# Editing a nanobody against a NIPSNAP domain

The starting design is a 123-residue nanobody set against a NIPSNAP domain-containing protein from Micromonosporaceae. Every structure and binding outcome here is a prediction, with no experiment behind it.

Target sequence: MITCVVHYTIDPEQIAAFERFAREWMRLVAKHGGVHHGYFLPAEGASDKAEALFSFESLAAYERYRALFGHDPEFVAADRIRDESKCVVRYERTFMRPLLPAG

Starting nanobody: QVQLQESGGGLVQAGSSLRLACAATGSIDSIWSMGWYRQAPGKQRGMVAIILNNGNANYADSVKGRFTISRDNAKNTVYLQMNSLKPEDTATYYCHAEISSRNGRTYVDAFYWGQGTQVTVSS

Here is the predicted structure of the unmutated complex.
Amino acid sequence: MITCVVHYTIDPEQIAAFERFAREWMRLVAKHGGVHHGYFLPAEGASDKAEALFSFESLAAYERYRALFGHDPEFVAADRIRDESKCVVRYERTFMRPLLPAG
Amino acid sequence: QVQLQESGGGLVQAGSSLRLACAATGSIDSIWSMGWYRQAPGKQRGMVAIILNNGNANYADSVKGRFTISRDNAKNTVYLQMNSLKPEDTATYYCHAEISSRNGRTYVDAFYWGQGTQVTVSS
């Protein structure tokens, strides 16, 4: 299992659009074989930083998930929320080995 | 650290063709998507065509069958062939790209926009 840790730089004036994007993205990750651990939005500190974490069985599974972008209509719709609003300026991805609490 | 350079806009008559180009330069590890949005006065910026690194392309319904997007990976360049142009295609066309660059073990993915190129289609 591998976890993608995403560090977003967002436009604070577009937080409502970012939340709509994030809700769709969490659902789509789950639909396509991932486990989304949530989005973490500004509260105290920088107003333009957000975090998201999600896991797949492998980098190969992650690559198959990414192959749906631009083909699956639901991913296309989520991309349009992000891109038309310009709510995301950039994001940084780091792939990490999860060490999760025992189930 | 990444710049998008657009070219190919202009004034043409209805029924004509134009080809837009957008080249990405700078520190590029991979390009996840490139494509075109357009905005006419008084309207929201809307998607025209996007092509992903896997070759999948998406088109707005209003341009499907008339516009073709293609990508030259060696040049980091996307092209939009616009055939059978109509007055309603008149807009500013903006290149858009999602580009990954690598800084050590971190992938940095950013969204870039060109300055826009005007396409005007007269009747």
């Amino acid at each position: 299992m591998i976890t993608c840790v995403v560090h977003y730089t967002i436009d604070p004036e577009q937080i409502a659009a970012f939340e709509r994007f994030a809700r769709e993205w969490m659902r789509l990750v789950a639909k396509h074989g991932g486990v989304h651990h949530g989005y973490f939005l500004p509260a105290e500190g920088a107003s333009d930083k957000a975090e998201a974490l999600f896991s797949f069985e492998s980098l190969a599974a992650y690559e198959r998930y990414r192959a749906l972008f631009g083909h699956d209509p639901e991913f296309v719709a989520a991309d349009r929320i992000r891109d038309e609003s310009k709510c995301v300026v950039r994001y940084e991805r780091t792939f990490m080995r999860p060490l999760l609490p025992a189930g | 650290q990444v710049q998008l350079q657009e070219s190919g806009g202009g004034l043409v008559q209805a029924g004509s063709s134009l080809r837009l180009a957008c080249a990405a330069t700078g520190s590029i590890d991979s390009i996840w998507s490139m494509g075109w949005y357009r905005q006419a006065p008084g309207k929201q910026r809307g998607m025209v065509a996007i092509i992903l690194n896997n070759g999948n392309a998406n088109y707005a319904d209003s341009v499907k069958g008339r516009f073709t997007i293609s990508r030259d990976n060696a040049k980091n360049t996307v092209y939009l062939q616009m055939n059978s142009l109509k007055p309603e295609d008149t807009a500013t066309y903006y290149c858009h790209a999602e580009i990954s660059s690598r800084n050590g073990r971190t992938y940095v993915d950013a969204f870039y926009w060109g300055q826009g190129t005007q396409v005007t289609v007269s009747s």

Numbering is sequential along each chain rather than by an antibody scheme. The nanobody's CDR3 loop lies along a target strand, where Y107, D109 and F111 form backbone hydrogen bonds with target R93, Y91 and V89. Binder E98 and D109 make salt bridges to target R82 and R93. CDR2 rests on the target's F69–H71 loop, while framework residues meet target D83, E84 and K86.

All edits are to the nanobody. Each mutant is built on and compared with the reference, the best design so far.

## Mutant 1

As a result of L52→D, E98→Y and D109→S, predicted affinity drops sharply. The mutant has no reliable placement on the target, so its contacts cannot be read. It gives up both acids that pair with target R82 and R93 and puts a charge where L52 lies against target F69 and G70. Any of these could be costly.

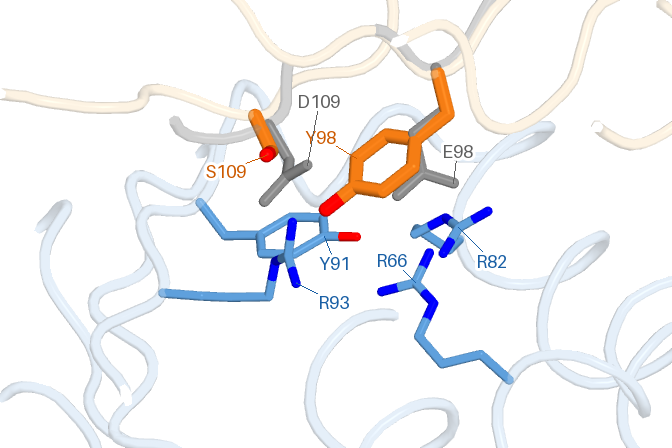
E98→Y and D109→S, laid onto the earlier pose near target R82, Y91 and R93, with old side chains gray, new ones orange and target residues blue. These views use one predicted model apiece and draw its polar contacts as dashes; the text follows the consensus of the predictions, so the two can differ.

## Mutant 2

From what the model says, T106→I, Y107→E and F111→H likely diminish binding greatly. Again the pose is uncertain. In the reference, Y107 covers target R93 and F95, and F111 sits among target R82, V88 and Y91. Smaller, more polar replacements may serve those surfaces poorly.

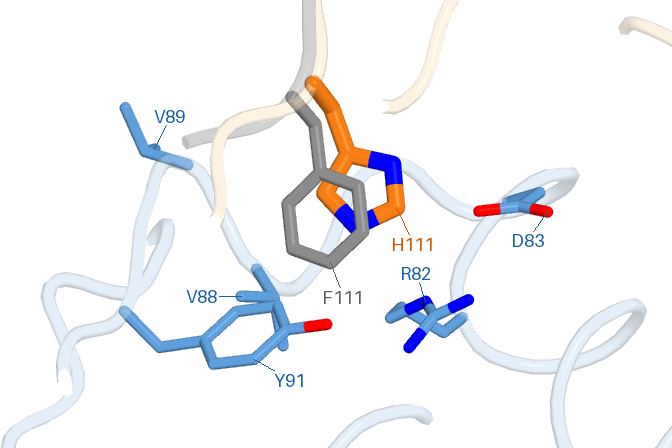
F111→H with target R82, V88 and Y91.

## Mutant 3

With W32→K, T106→P and Y107→H, the nanobody is expected to bind far worse. No dependable complex emerges. Lysine would bring a like charge toward target R66, W32's partner, and proline could distort the backbone just before it pairs with the target strand.

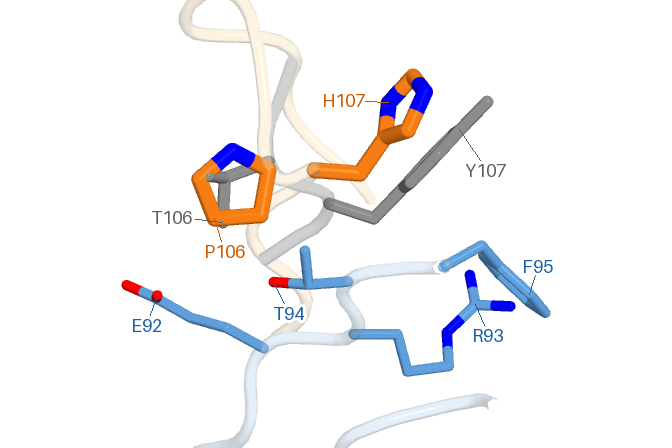
Y107→H and T106→P with target E92, R93 and F95.

## Mutant 4

The binder receives L52→T, T106→I and Y107→K. The predicted outcome is a decline. Its position on the target is unresolved, but swapping the ring that covers target R93 for a positive side chain is one plausible cause.

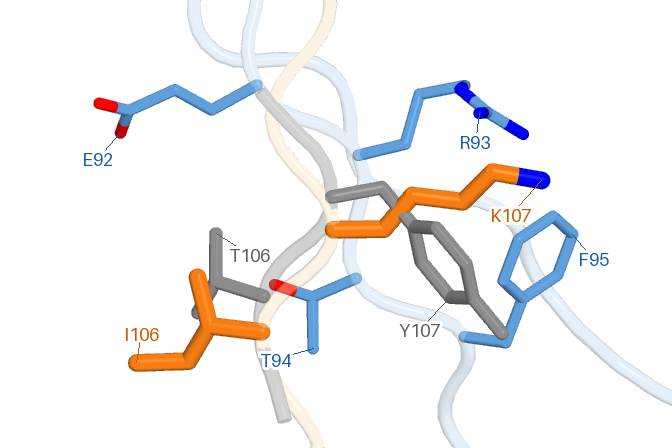
Y107→K and T106→I, laid onto the earlier pose near target E92, R93 and F95.

## Mutant 5

After W32→Y, L52→Q and F111→W, computed affinity decreases. Tryptophan may be too bulky for F111's place among target R82, V88 and Y91, though without a trustworthy pose this is a guess.

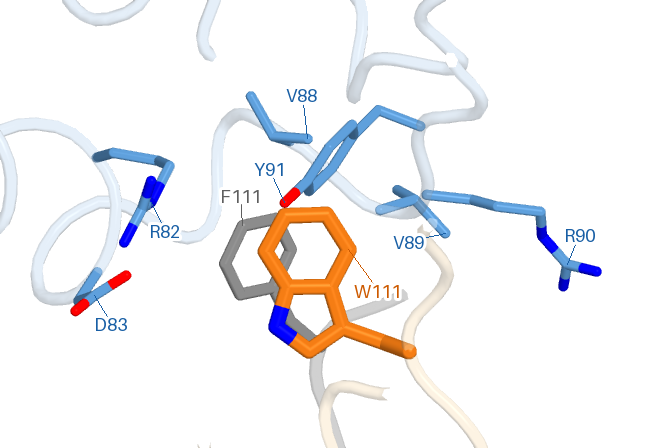
F111→W with target R82, V88 and Y91.

## Mutant 6

By the model's account, N58→A, E98→Q and S100→P likely weaken binding a great deal. The mutant finds no settled orientation. Alanine cannot make N58's hydrogen bond to the target G70 backbone, glutamine lacks E98's charge for target R82, and proline constrains CDR3. Their effects cannot be separated.

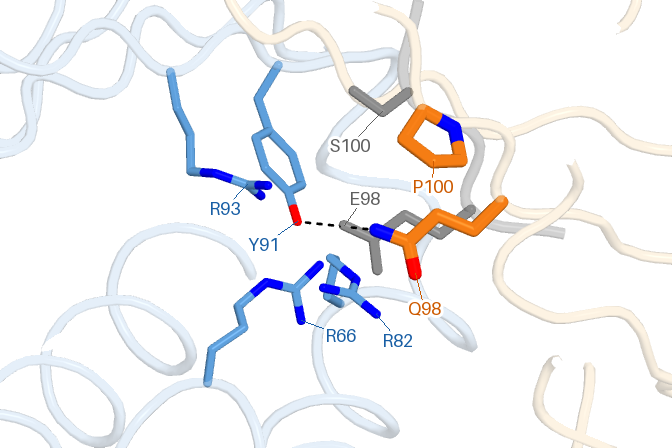
E98→Q and S100→P with target R82, Y91 and R93.

## Mutant 7

The L52→Q, N54→V, F111→Y mutant is predicted to bind about the same. Y111 keeps the packing against target R82, V88 and Y91 and adds a hydrogen bond to R82, but the backbone bond to target V89 goes. Q52 retains target G70 and loses F69, V54 only grazes target H71, and binder N56 gains a bond to the G70 backbone. Gains and losses may cancel, and the starting design remains the reference.

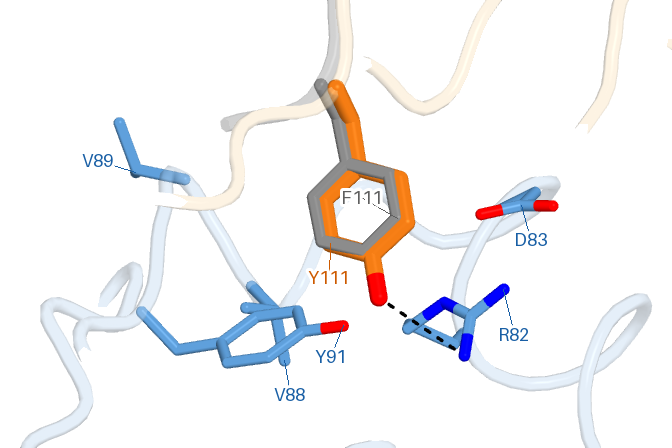
F111→Y with target R82, V88, V89 and Y91.

## Mutant 8

The edits are H96→V, T106→L and F111→Y. The modelled outcome is a steep decline, with no credible pose. Since Y111 is tolerated in mutant 7, suspicion falls on the other two edits, which put hydrocarbon side chains beside acidic target D83 and E92.

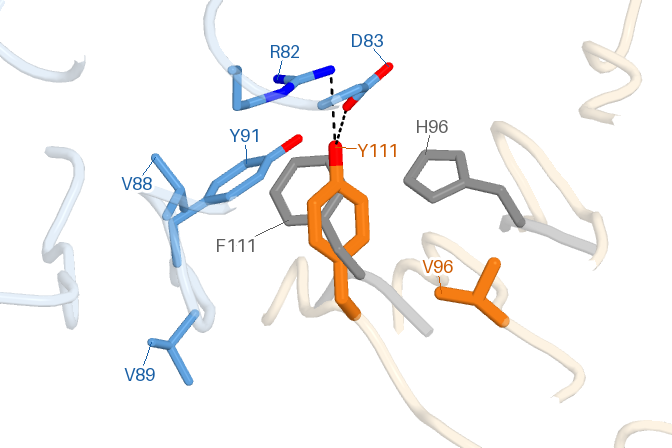
F111→Y and H96→V with target R82, D83 and Y91.

## Mutant 9

As a result of A110→T, predicted affinity rises greatly. Alanine only brushes target V89 and R90, whereas threonine packs against R90. Its branched side chain also favors strand geometry, so it may steady the backbone pairing on either side. Binder L52 loses its contact with target F69, but this mutant becomes the reference.

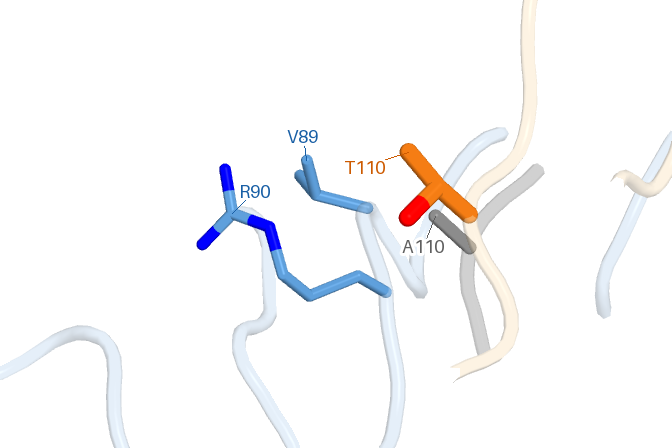
A110→T with target V89 and R90.

## Mutant 10

According to the model, R105→G, D109→N and F111→P likely diminish binding severely. P111 touches target V89 but, lacking an amide hydrogen, loses the backbone bond to it, along with the ring's packing. N109 gives up the salt bridge to target R93 and adds a hydrogen bond to target Y91. Position 105 is marginal either way, and binder N58 loses its bond to target G70. Proline seems the likeliest culprit.

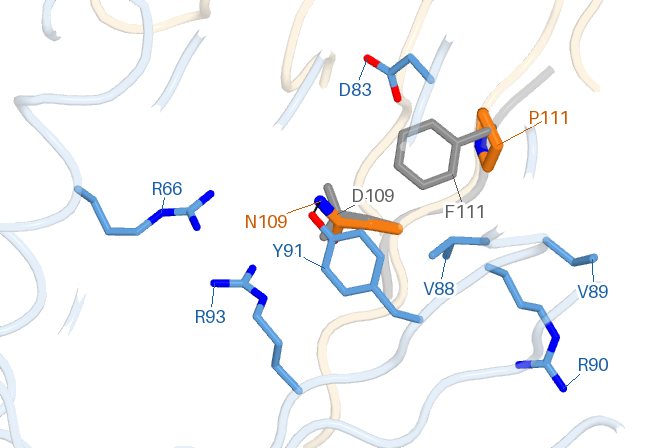
F111→P and D109→N with target V89, Y91 and R93.

## Mutant 11

With A57→T, the nanobody is expected to bind about as well as before. Alanine has no lasting target contact and threonine merely skims target G70, probably too little to matter. The edit is not kept.

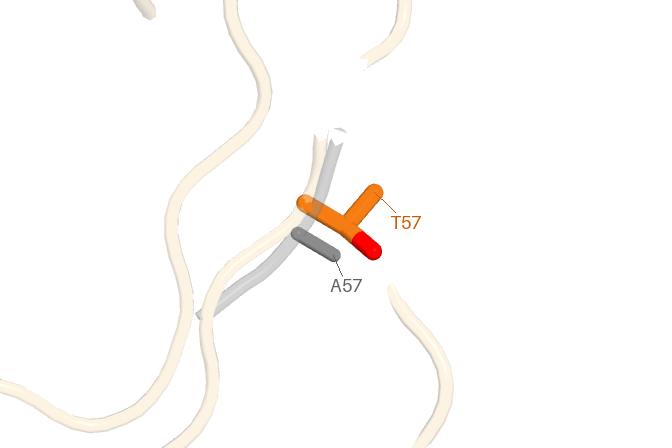
A57→T, with no target residue close enough to draw.

## Mutant 12

The binder takes N58→G, Y107→N and D109→Y. The predicted outcome is a large decline. G58 loses target G70 and V76, while N107 loses both the backbone bond to target R93 and the packing on R93 and F95. Y109 lies against R93 and hydrogen-bonds to it in place of the salt bridge, which apparently cannot compensate.

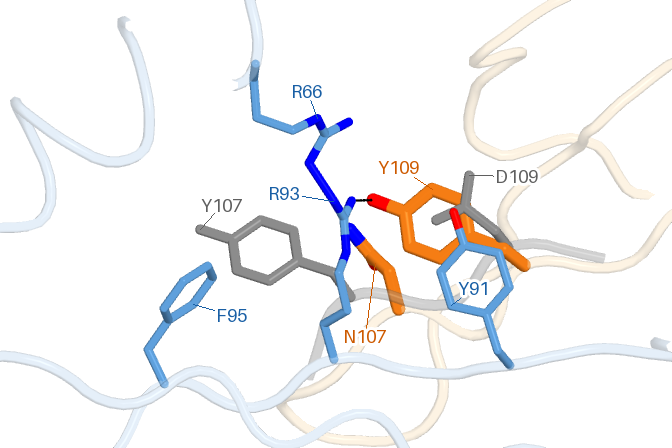
D109→Y and Y107→N with target Y91, R93 and F95.

## Mutant 13

Following N56→I, H96→R and D109→N, computed affinity increases. R96 adds a salt bridge to target D83, which histidine only leans on, although it comes near the like charge of target R82. I56 stays against target H71 without asparagine's bond to G70. N109 keeps its backbone bond and packing with target Y91, so the lost salt bridge to R93 looks dispensable here. The new charge pair may explain the gain, but no mutant isolates it. All three edits enter the reference.

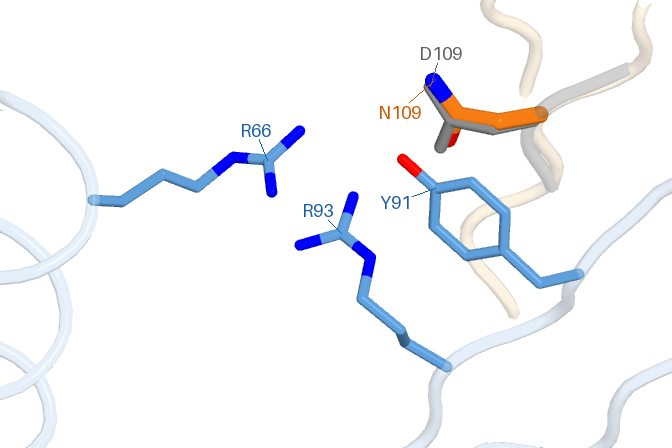
D109→N with target Y91 and R93.

## Mutant 14

From what the model says, L52→G, Y107→Q and F111→A likely reduce binding. Q107 and A111 keep their backbone bonds to target R93 and V89, but the packing of both rings disappears. G52 forfeits only a faint contact. This suggests that strand pairing needs side-chain packing to support it.

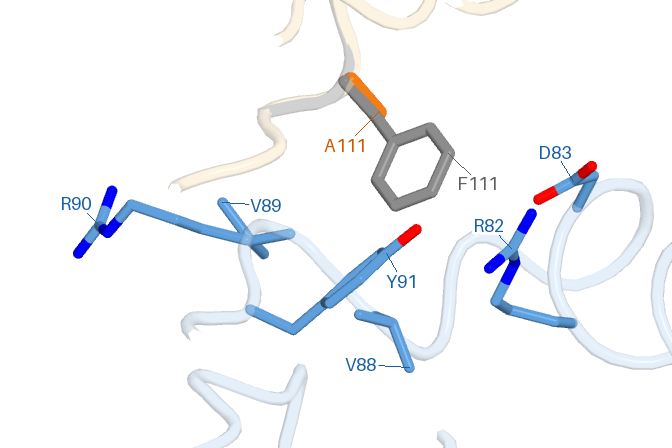
F111→A with target R82, V88, V89 and Y91.

## Mutant 15

The N58→L mutant is predicted to bind worse. Leucine still rests on target V76 but cannot hydrogen-bond to the G70 backbone. As this is a lone edit, it is good evidence that the asparagine's polar group matters.

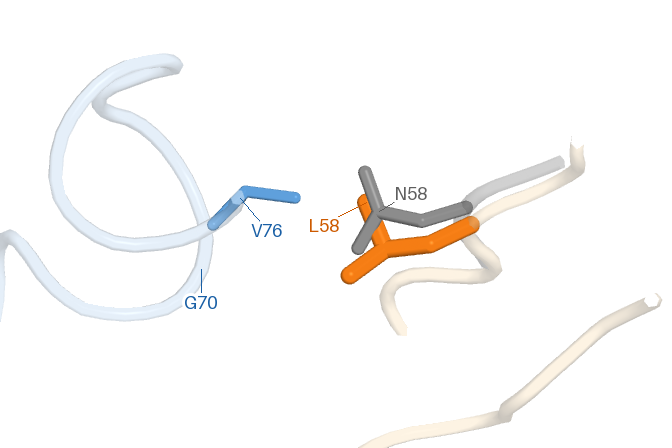
N58→L with target G70 and V76.

## Mutant 16

The edits are Y107→M, T110→F and F111→E. The computed outcome is a heavy decline, and the model cannot place the binder with confidence. Both original rings are gone, a charge faces target V88 and Y91, and a bulky group replaces the threonine against target R90. Any could unsettle the pairing.

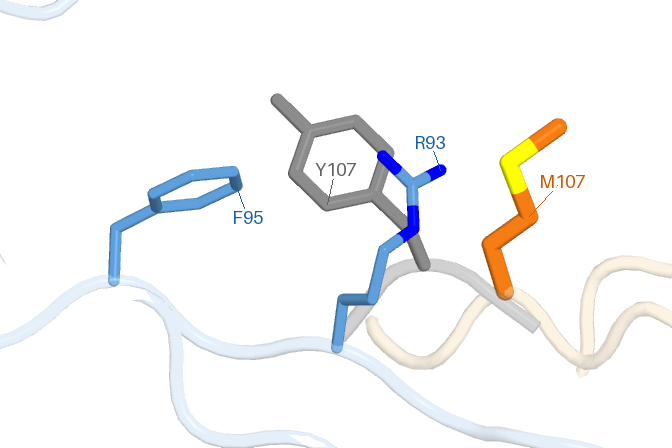
Y107→M, laid onto the earlier pose near target R93 and F95.

## Mutant 17

As a result of N54→R, T106→R and Y107→L, predicted affinity falls. R106 gains a salt bridge to target E92 but loses threonine's packing on E92 and T94. L107 holds target R93 but no longer reaches F95, and R54 loses a light touch on target H71. The lost packing seems to outweigh the new charge pair.

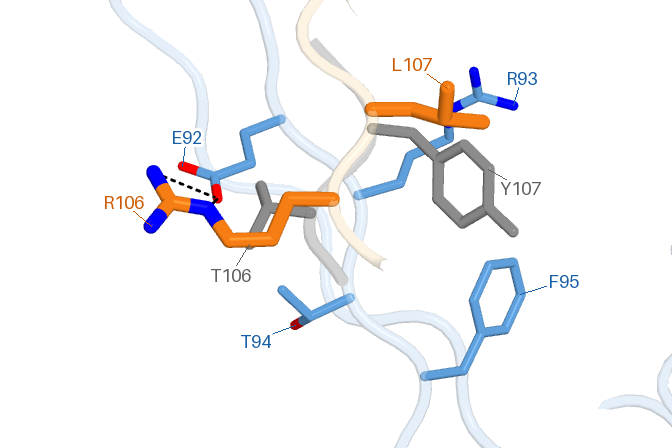
Y107→L and T106→R with target E92, R93, T94 and F95.

## Mutant 18

In the model, W32→Y, N54→D and A57→T likely enhance binding. D54 turns a glancing contact with target H71 into a hydrogen bond, as suits a carboxylate beside histidine. Y32 brushes target R66 and F69, where the reference's tryptophan has no steady contact. T57 makes no lasting contact, and binder Y37 loses its hydrogen bond to target D83. D54 is a plausible but unproven source of the gain, and all three edits are kept.

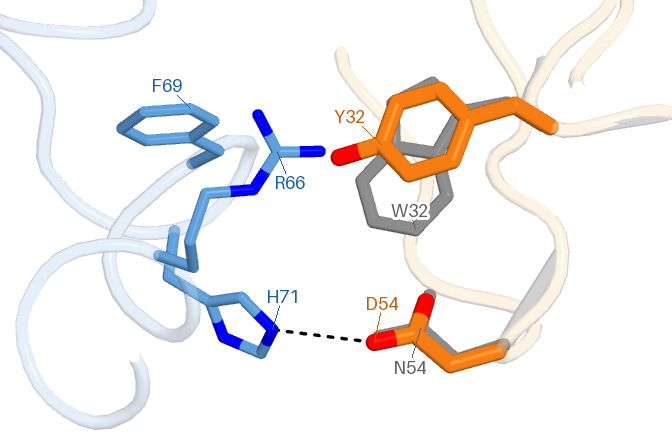
W32→Y and N54→D with target R66, F69 and H71.

## What the target wants

The best design is mutant 18, which carries W32→Y, N54→D, N56→I, A57→T, H96→R, D109→N and A110→T. It has a confidently modelled interface and is predicted to bind far better than the start.

Final nanobody: QVQLQESGGGLVQAGSSLRLACAATGSIDSIYSMGWYRQAPGKQRGMVAIILNDGITNYADSVKGRFTISRDNAKNTVYLQMNSLKPEDTATYYCRAEISSRNGRTYVNTFYWGQGTQVTVSS

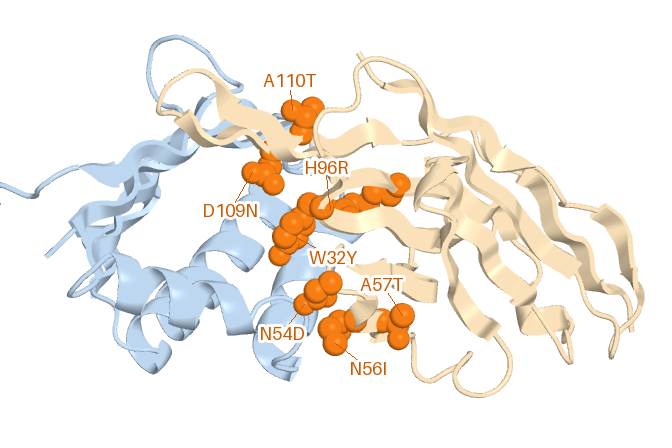
The final complex, with the target pale blue, the binder pale orange and side chains that differ from the start as orange spheres.

The predictions favor a CDR3 that pairs backbone to backbone with target V89, Y91 and R93. They favor aromatic rings at binder 107 and 111, with threonine at 110 against target R90, the only gain traced to a single edit. Position 109 does not appear to need a charge. Nearby, binder E98 hydrogen-bonds to target Y91, and arginine at 96 seems to suit target D83.

At the target's G70–H71 loop, the predictions favor asparagine at binder 58 for its backbone contact and, less certainly, aspartate at 54 beside H71. Position 57 matters little.

They argue against losing the hydrogen bond at 58, putting proline in or beside the paired segment, and replacing either ring with a small or charged side chain. Every mutant that replaces Y107 or T106 is predicted to bind worse, although each also carries other edits.